Side-chain swaps in a nanobody against a deazaflavin-dependent oxidoreductase

A tryptophan on a helix near the start of the chain is the landmark of this site on the target, a deazaflavin-dependent oxidoreductase of the nitroreductase family. The site also takes in a glycine-rich loop bearing a glutamine and a phenylalanine, part of a strand, and a largely helical stretch with methionine, phenylalanine and tyrosine side chains.

Target sequence: MSDFNDWNSKIIDEFRAKGGKGLAQFGDALLLLHHTGARSGVERVSPLAYFDDGDRLVIVASKGGAPQNPDWFYNLKAHPDTKIEVGTETRAVRAAEIAGDDYEQTWARVTAAMPGFADYQTKTTRRIPLVALHGVE

Starting nanobody (VHH) sequence: EVQLVESGGGVVQPGGSLRLSCAASGFTLTNWSMSWVRQAPGKGPEWVSSILVYKNKILYADSVKGRFTISRDNSKNTLYLQMNSLRPEDTALYYCAKELLQNATSEYSSQGTLVTVSS

The two are predicted to dock like this:
Amino acid sequence: MSDFNDWNSKIIDEFRAKGGKGLAQFGDALLLLHHTGARSGVERVSPLAYFDDGDRLVIVASKGGAPQNPDWFYNLKAHPDTKIEVGTETRAVRAAEIAGDDYEQTWARVTAAMPGFADYQTKTTRRIPLVALHGVE
Amino acid sequence: EVQLVESGGGVVQPGGSLRLSCAASGFTLTNWSMSWVRQAPGKGPEWVSSILVYKNKILYADSVKGRFTISRDNSKNTLYLQMNSLRPEDTALYYCAKELLQNATSEYSSQGTLVTVSS
């Protein structure tokens, strides 16, 4: 079977060809996150599921319940001003980790909509981060 | 551990029907988006259908709409694909996938179940 990198590349190609809509197994619930390597400086693009939280979008640093956060989480901490592709729009955003009571309330909404993230949390002792993406002008 | 075991494939004539099963163990099937994917000889993987947990959507590839029906039985932790009005171009290895929520990646069986549609 093809590895995960092959699938990511195909998903990115389909996303762009279809303007982020009608995506096969994902419907309309994907975005492309642009992020800059915290150490390498290399720009990367990652397709991520997102939760629409009204005036912000939320992405989840679950890495399938692995003991370490995904690289993009650290990349966004180092370089929080970036862009995403959502639909046909390229949107400038500022990433911010969700903390405190906001985390608890947001986690509840995210896991109600996507229960698998709660399953991921049972696999690790790290508190799975939530990252808000706020649009900028 | 996490296992997905497909069954129900076989040889069928054009216009016939088959029902594929995907028995899941090691996780609660209804907490995850689930998909059927097929791979015909000499071709790359082709997505067929999904049940999404987010917004409770069921989706089909245009090539199978109206002929295939995805469903699941929570009590048996099993995903199904009812395939009607089968055509020779539906010939493929069919496998199910658990859609991982991070990076849009999938966990799926390496075996699958073979469907052959020929006269």

Residues are numbered sequentially along each chain, without an antibody numbering scheme. All structures are computed, and the effect of each swap is inferred from those models rather than measured. Each mutant is made from, and compared with, the best design so far, called the reference. The first reference is the starting nanobody, which cannot be placed on the target with confidence.

1. What does Ser106Gly do, late in the binder's third variable loop, CDR3? Prediction: the mutant is expected to bind more weakly. Neither version has a reliable position on the target, so contacts cannot explain the difference. Glycine removes a hydroxyl and frees the backbone, which may make the loop harder to hold in one shape. Ser106 stays.

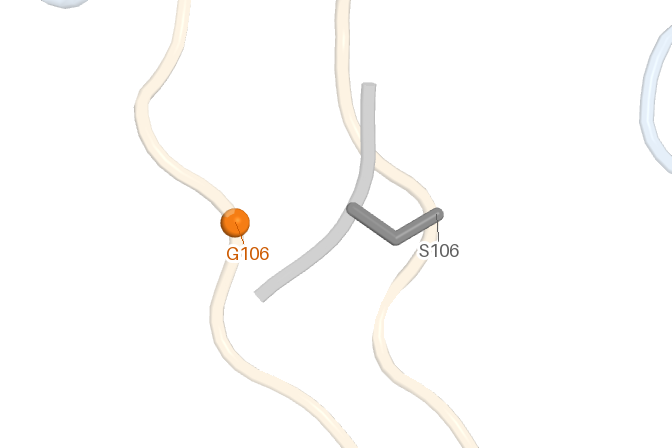
Ser106Gly, with no target residue near enough to draw; close-ups show the old side chain in gray, the new one in orange and target residues in blue. Each close-up shows one of several predicted models, with close polar atoms joined by dashes; a bond that most other predictions lack is treated as absent in the text.

2. What follows from Leu101Gly, in the middle of CDR3? Prediction: weaker binding is the computed result. The placement is again uncertain before and after the swap. Glycine takes away a whole hydrophobic side chain, so a plausible reading is that this position benefits from leucine's nonpolar bulk. The reference keeps Leu101.

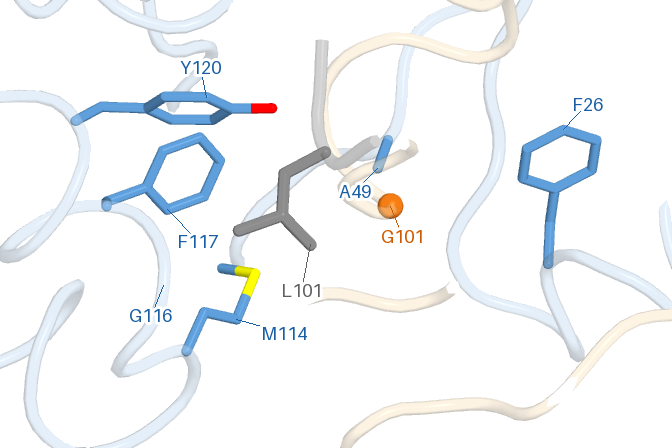
Leu101Gly, shown with target Phe26, Met114, Phe117 and Tyr120.

3. How does Asn31Gln, in CDR1, compare with the reference? Prediction: it is modelled as binding more weakly. The swap keeps the amide and sets it one carbon farther from the backbone. The shorter reach of asparagine may suit the loop better, but with no trustworthy complex for either design, the cause remains open. Asn31 is retained.

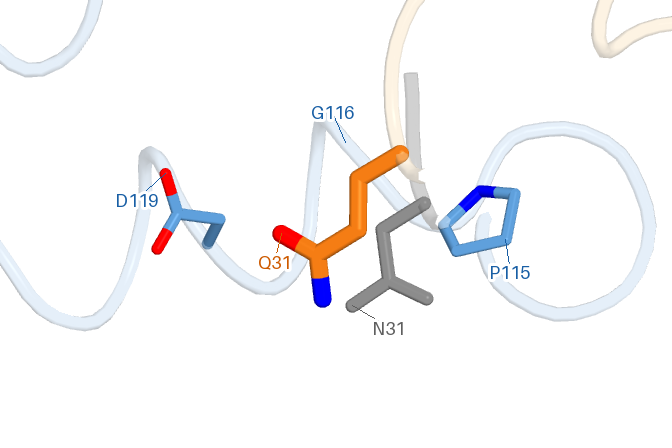
Asn31Gln beside target Pro115, Gly116 and Asp119.

4. What happens with Leu52Ile, in CDR2? Prediction: this mutant is expected to bind far more tightly. Where the leucine version had no dependable placement, the binder now settles on the target, with its Ile52 resting against Gln25 and Phe26 of the target's glycine-rich loop. The two side chains are equal in size and similarly nonpolar, so shape is the likely difference. Isoleucine branches next to the backbone, which may steady CDR2 or fit the target loop more closely. The mutant becomes the reference.

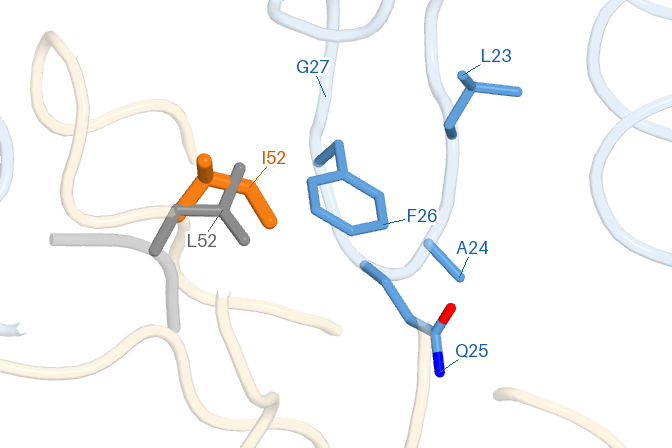
Leu52Ile with the target loop from Leu23 to Gly27.

5. What is the effect of Tyr54Asn, farther along CDR2? Prediction: the modelled binding is far weaker. In the reference, the ring of binder Tyr54 lies among target Ala29, Phe51, Ala113 and Met114, and its hydroxyl forms a hydrogen bond to the backbone of target Asp52. With asparagine, the binder can no longer be placed reliably. A short polar side chain probably can neither cover this hydrophobic patch nor reach the backbone beyond it. Tyr54 stays.

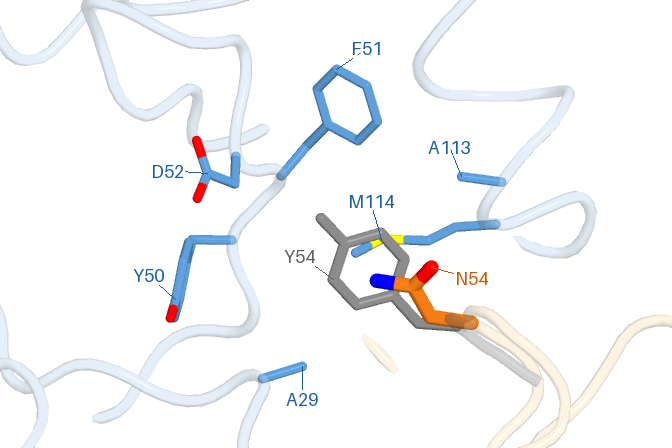
Tyr54Asn among target Ala29, Phe51, Asp52, Ala113 and Met114.

6. How does the binder respond to Gln102Tyr, in CDR3? Prediction: it is expected to bind about as tightly as before. Glutamine makes a hydrogen bond to the backbone of target Val60, whereas tyrosine leans against target Lys63, Gly64 and Tyr120. A polar contact seems to be traded for packing of similar worth. The reference continues with Gln102.

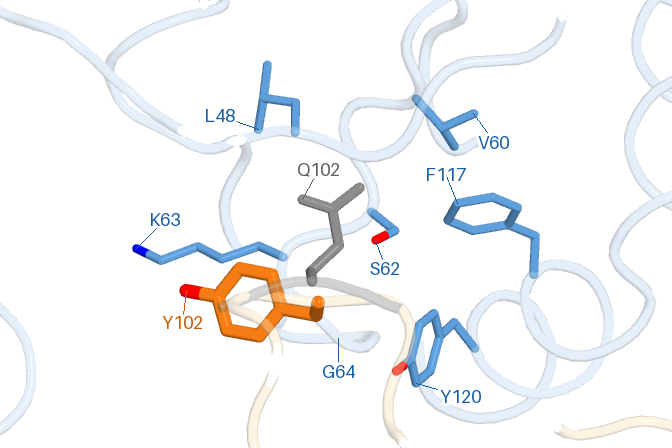
Gln102Tyr near target Val60, Lys63, Gly64 and Tyr120.

7. What comes of Thr105Lys, later in the same loop? Prediction: the mutant is computed to bind more tightly. Threonine sits against target Trp7, while lysine only grazes that ring. Elsewhere, binder Gln102 gains contact with target Phe117. Reduced contact with the tryptophan does not explain the gain. Replacing a residue branched at its beta carbon with a flexible one may instead let CDR3 settle more comfortably. Lys105 joins Ile52 in the reference.

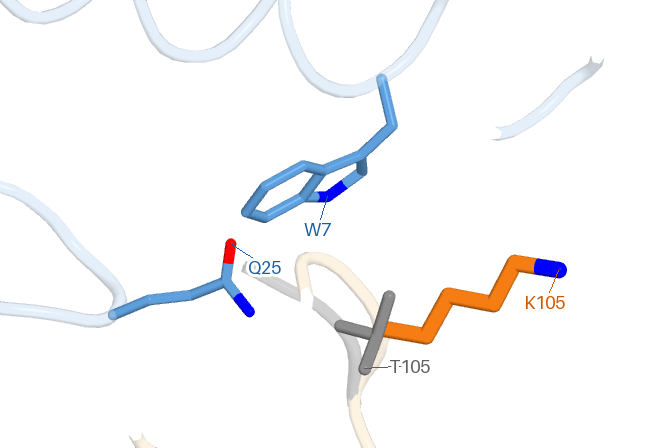
Thr105Lys with target Trp7 and Gln25.

8. What does Leu100Thr change, early in CDR3? Prediction: tighter binding is expected. Leucine only brushes target Phe26 and Tyr120, but threonine forms a hydrogen bond to target Gln25. The rest of the loop adjusts. Binder Gln102 leaves target Val60 and Phe117 for a hydrogen bond to the backbone of target Gly64, binder Lys105 comes to rest on target Trp7, and binder Glu99 loses its own hydrogen bond to target Gln25. A small polar residue appears more useful here than a poorly buried hydrophobic one, although the rearrangement may contribute too. Thr100 is carried forward.

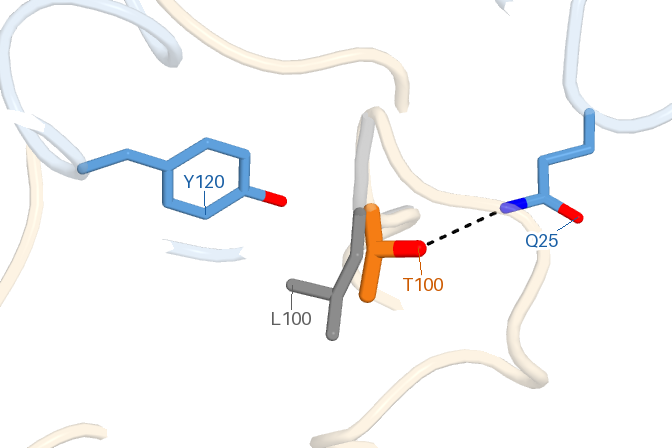
Leu100Thr with target Gln25 and Tyr120.

9. How does Glu99Thr fare, one position earlier? Prediction: this mutant is modelled as binding more weakly. Glutamate lies along target Gln25, and threonine touches target Phe26 instead. Binder Trp32 gains a hydrogen bond to target Asp119, and binder Ala104 meets target Phe26. Against that, binder Ile52 loses target Gly27, binder Leu101 loses target Met114, and binder Gln102 gives up its bond to target Gly64. The shorter, branched side chain seems to shift the interface at a net cost. Glu99 remains.

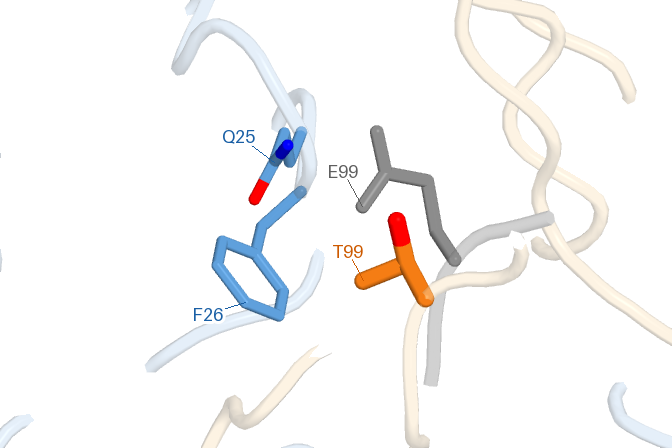
Glu99Thr beside target Gln25 and Phe26.

10. What is the result of Ile52Gln, back in CDR2? Prediction: the binder is expected to hold the target far more weakly. Isoleucine now covers target Gln25, Phe26 and Gly27, and glutamine replaces that packing with a hydrogen bond to the backbone of target Gln25. In CDR3, Leu101 parts from target Met114, Ala104 loses its backbone hydrogen bond to target Gln25, and Gln102 switches from target Gly64 to Ser62. Taken with the leucine result, this suggests that position 52 needs both a nonpolar surface and a particular shape. Ile52 is kept.

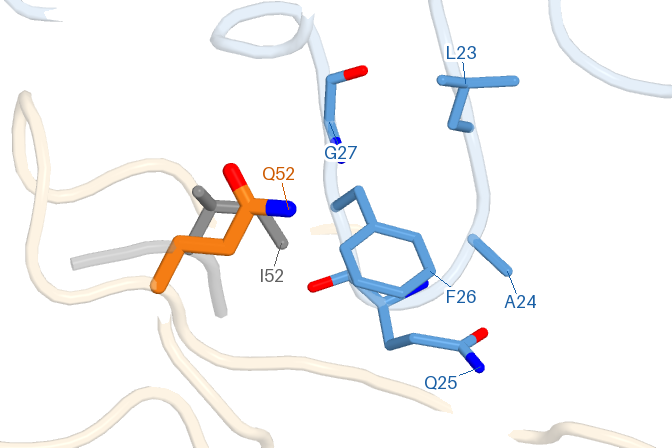
Ile52Gln with target Leu23, Ala24, Gln25, Phe26 and Gly27.

11. What happens when Tyr54Phe removes just a hydroxyl? Prediction: the computed binding is far weaker. Phenylalanine still touches target Ala29, Ala113 and Met114, but loses both the contact with target Phe51 and the hydrogen bond to the backbone of target Asp52. Binder Leu101 also loses target Met114. A new hydrogen bond from binder Glu99 to target Gln25, and contact between binder Gln102 and target Lys63, do not compensate. The hydroxyl probably pins the ring in place within its hydrophobic surroundings. The reference retains Tyr54.

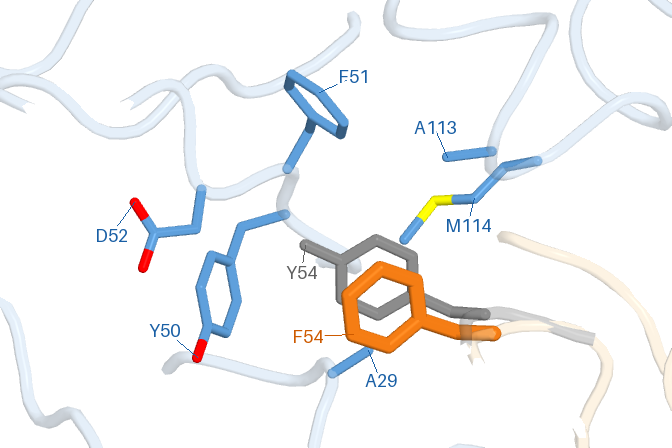
Tyr54Phe among target Ala29, Phe51, Asp52, Ala113 and Met114.

12. What does Leu101His do at the centre of CDR3? Prediction: the mutant is expected to bind far more weakly. Both residues nestle against target Met114, Gly116, Phe117 and Tyr120, and both bond to that tyrosine through their backbone. Histidine even adds a hydrogen bond to the backbone of target Gly116, so the local contacts alone do not explain the drop. Burying a polar ring on this largely hydrophobic surface may be costly. In addition, binder Ala104 loses its backbone bond to target Gln25, and binder Gln102 moves from target Gly64 to Val60 and Ser62. Leu101 stays.

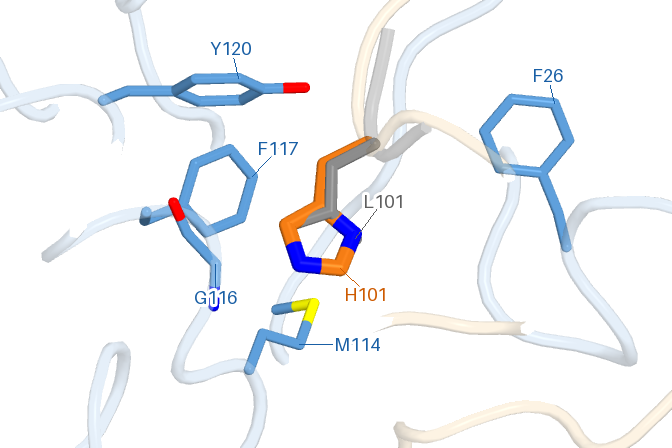
Leu101His with target Phe26, Met114, Gly116, Phe117 and Tyr120.

13. How does Leu59Gln compare, at the far side of CDR2? Prediction: it is modelled as binding more weakly. Glutamine keeps leucine's contact with target Gly22 and adds hydrogen bonds to the backbone of target Leu23 and Ala24. Binder Gln102 gains a bond to target Ser62, while binder Ala104 loses its backbone bond to target Gln25. Polar groups must shed water to pair with each other, so the new bonds may bring too little to offset that loss. Leu59 is retained.

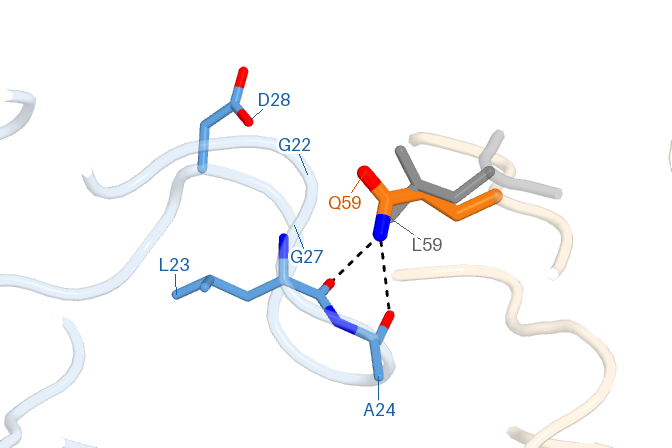
Leu59Gln near target Gly22, Leu23, Ala24 and Asp28.

14. What follows when Gln102Asn shortens an amide side chain in CDR3? Prediction: the expected binding is essentially unchanged. Glutamine's hydrogen bond to the backbone of target Gly64 gives way to packing against target Gly64 and Tyr120, with a hydrogen bond to the tyrosine. The backbone of binder Asn103 also gains a bond to target Trp7. As the earlier tyrosine swap suggested, this position seems to have several comparable ways of meeting the target. The reference keeps Gln102.

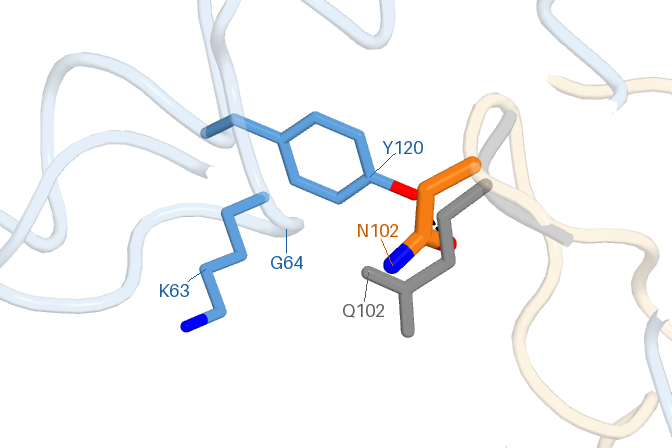
Gln102Asn beside target Lys63, Gly64 and Tyr120.

15. What is the effect of Ser50Thr, at the base of CDR2? Prediction: far weaker binding is computed. Serine and threonine both form a hydrogen bond to the backbone of target Ala24, and no other contact changes, so the contacts leave this large effect unexplained. One possibility is that the added methyl group crowds its neighbours. Ser50 remains.

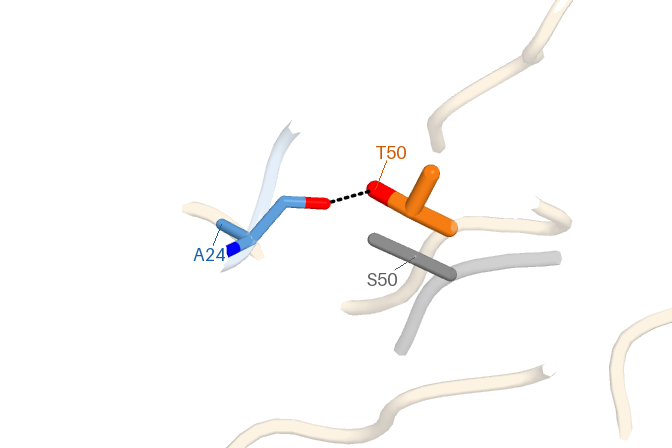
Ser50Thr with target Ala24.

16. How does Lys105Ile fare in CDR3? Prediction: the mutant is expected to bind more weakly. Either side chain lies against target Trp7, and binder Gln102 gains contact with target Lys63, so no lost contact accounts for the result. Isoleucine and threonine both branch at the beta carbon and both trail lysine here, which suggests a preference for an unbranched chain or for lysine's charge. Lys105 stays.

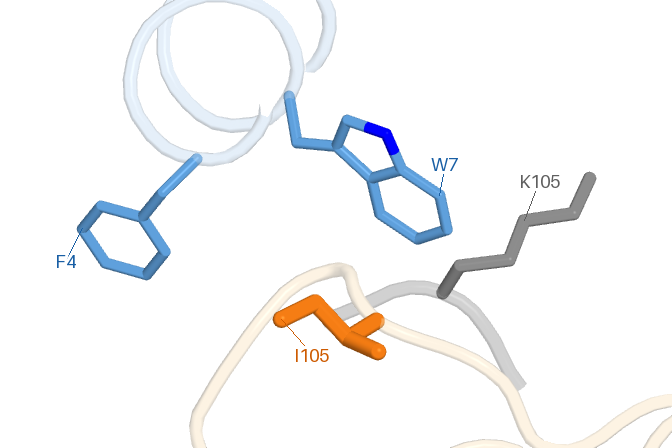
Lys105Ile with target Phe4 and Trp7.

The best design overall is mutant 8, which combines Leu52Ile, Leu100Thr and Thr105Lys. It is predicted to bind far more tightly than the starting nanobody, and its interface is modelled with confidence.

Final sequence: EVQLVESGGGVVQPGGSLRLSCAASGFTLTNWSMSWVRQAPGKGPEWVSSIIVYKNKILYADSVKGRFTISRDNSKNTLYLQMNSLRPEDTALYYCAKETLQNAKSEYSSQGTLVTVSS

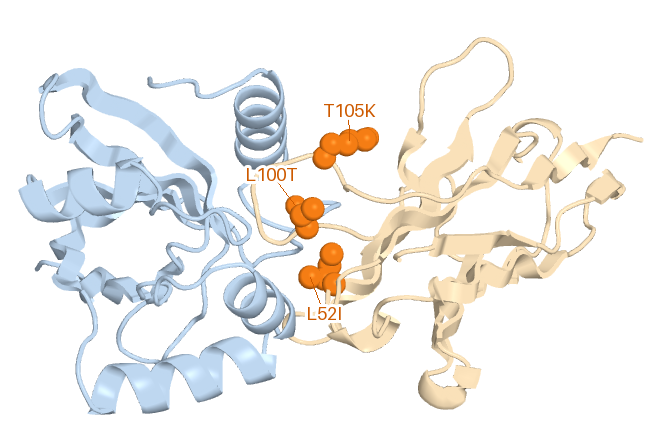
The whole final complex, with the target in pale blue, the binder in pale orange and the side chains that differ from the start as orange spheres.

For this target, the predictions favor a closely fitted CDR2 and a hydrophobic anchor in CDR3. Binder Ser50 offers a small hydroxyl to the backbone of target Ala24, and binder Ile52 sets a branched, nonpolar surface against target Gln25 to Gly27. Binder Tyr54 supplies both a ring for the patch around target Phe51 and Met114 and a hydroxyl for the backbone of target Asp52. Binder Leu101 provides aliphatic bulk against target Met114, Phe117 and Tyr120.

Around that core, the predictions favor binder Glu99 and a small, polar Thr100 beside target Gln25, binder Leu59 against target Gly22, and a flexible binder Lys105 on target Trp7. Binder position 102 is more forgiving, accepting glutamine, asparagine or tyrosine. The final model also has binder Trp32 against the helix carrying target Tyr120, and a salt bridge from binder Lys57 to target Asp28, though no swap tests either.

The predictions argue against glycine at binder positions 101 and 106 and a longer amide at 31, although those comparisons rest on uncertain placements. They also disfavor trading the nonpolar side chains at 52, 59 and 101 for the polar ones tried, even when a hydrogen bond is gained. At 50, 52 and 54, even close chemical relatives are best avoided, since an added methyl, a moved branch or a missing hydroxyl is enough to weaken predicted binding greatly.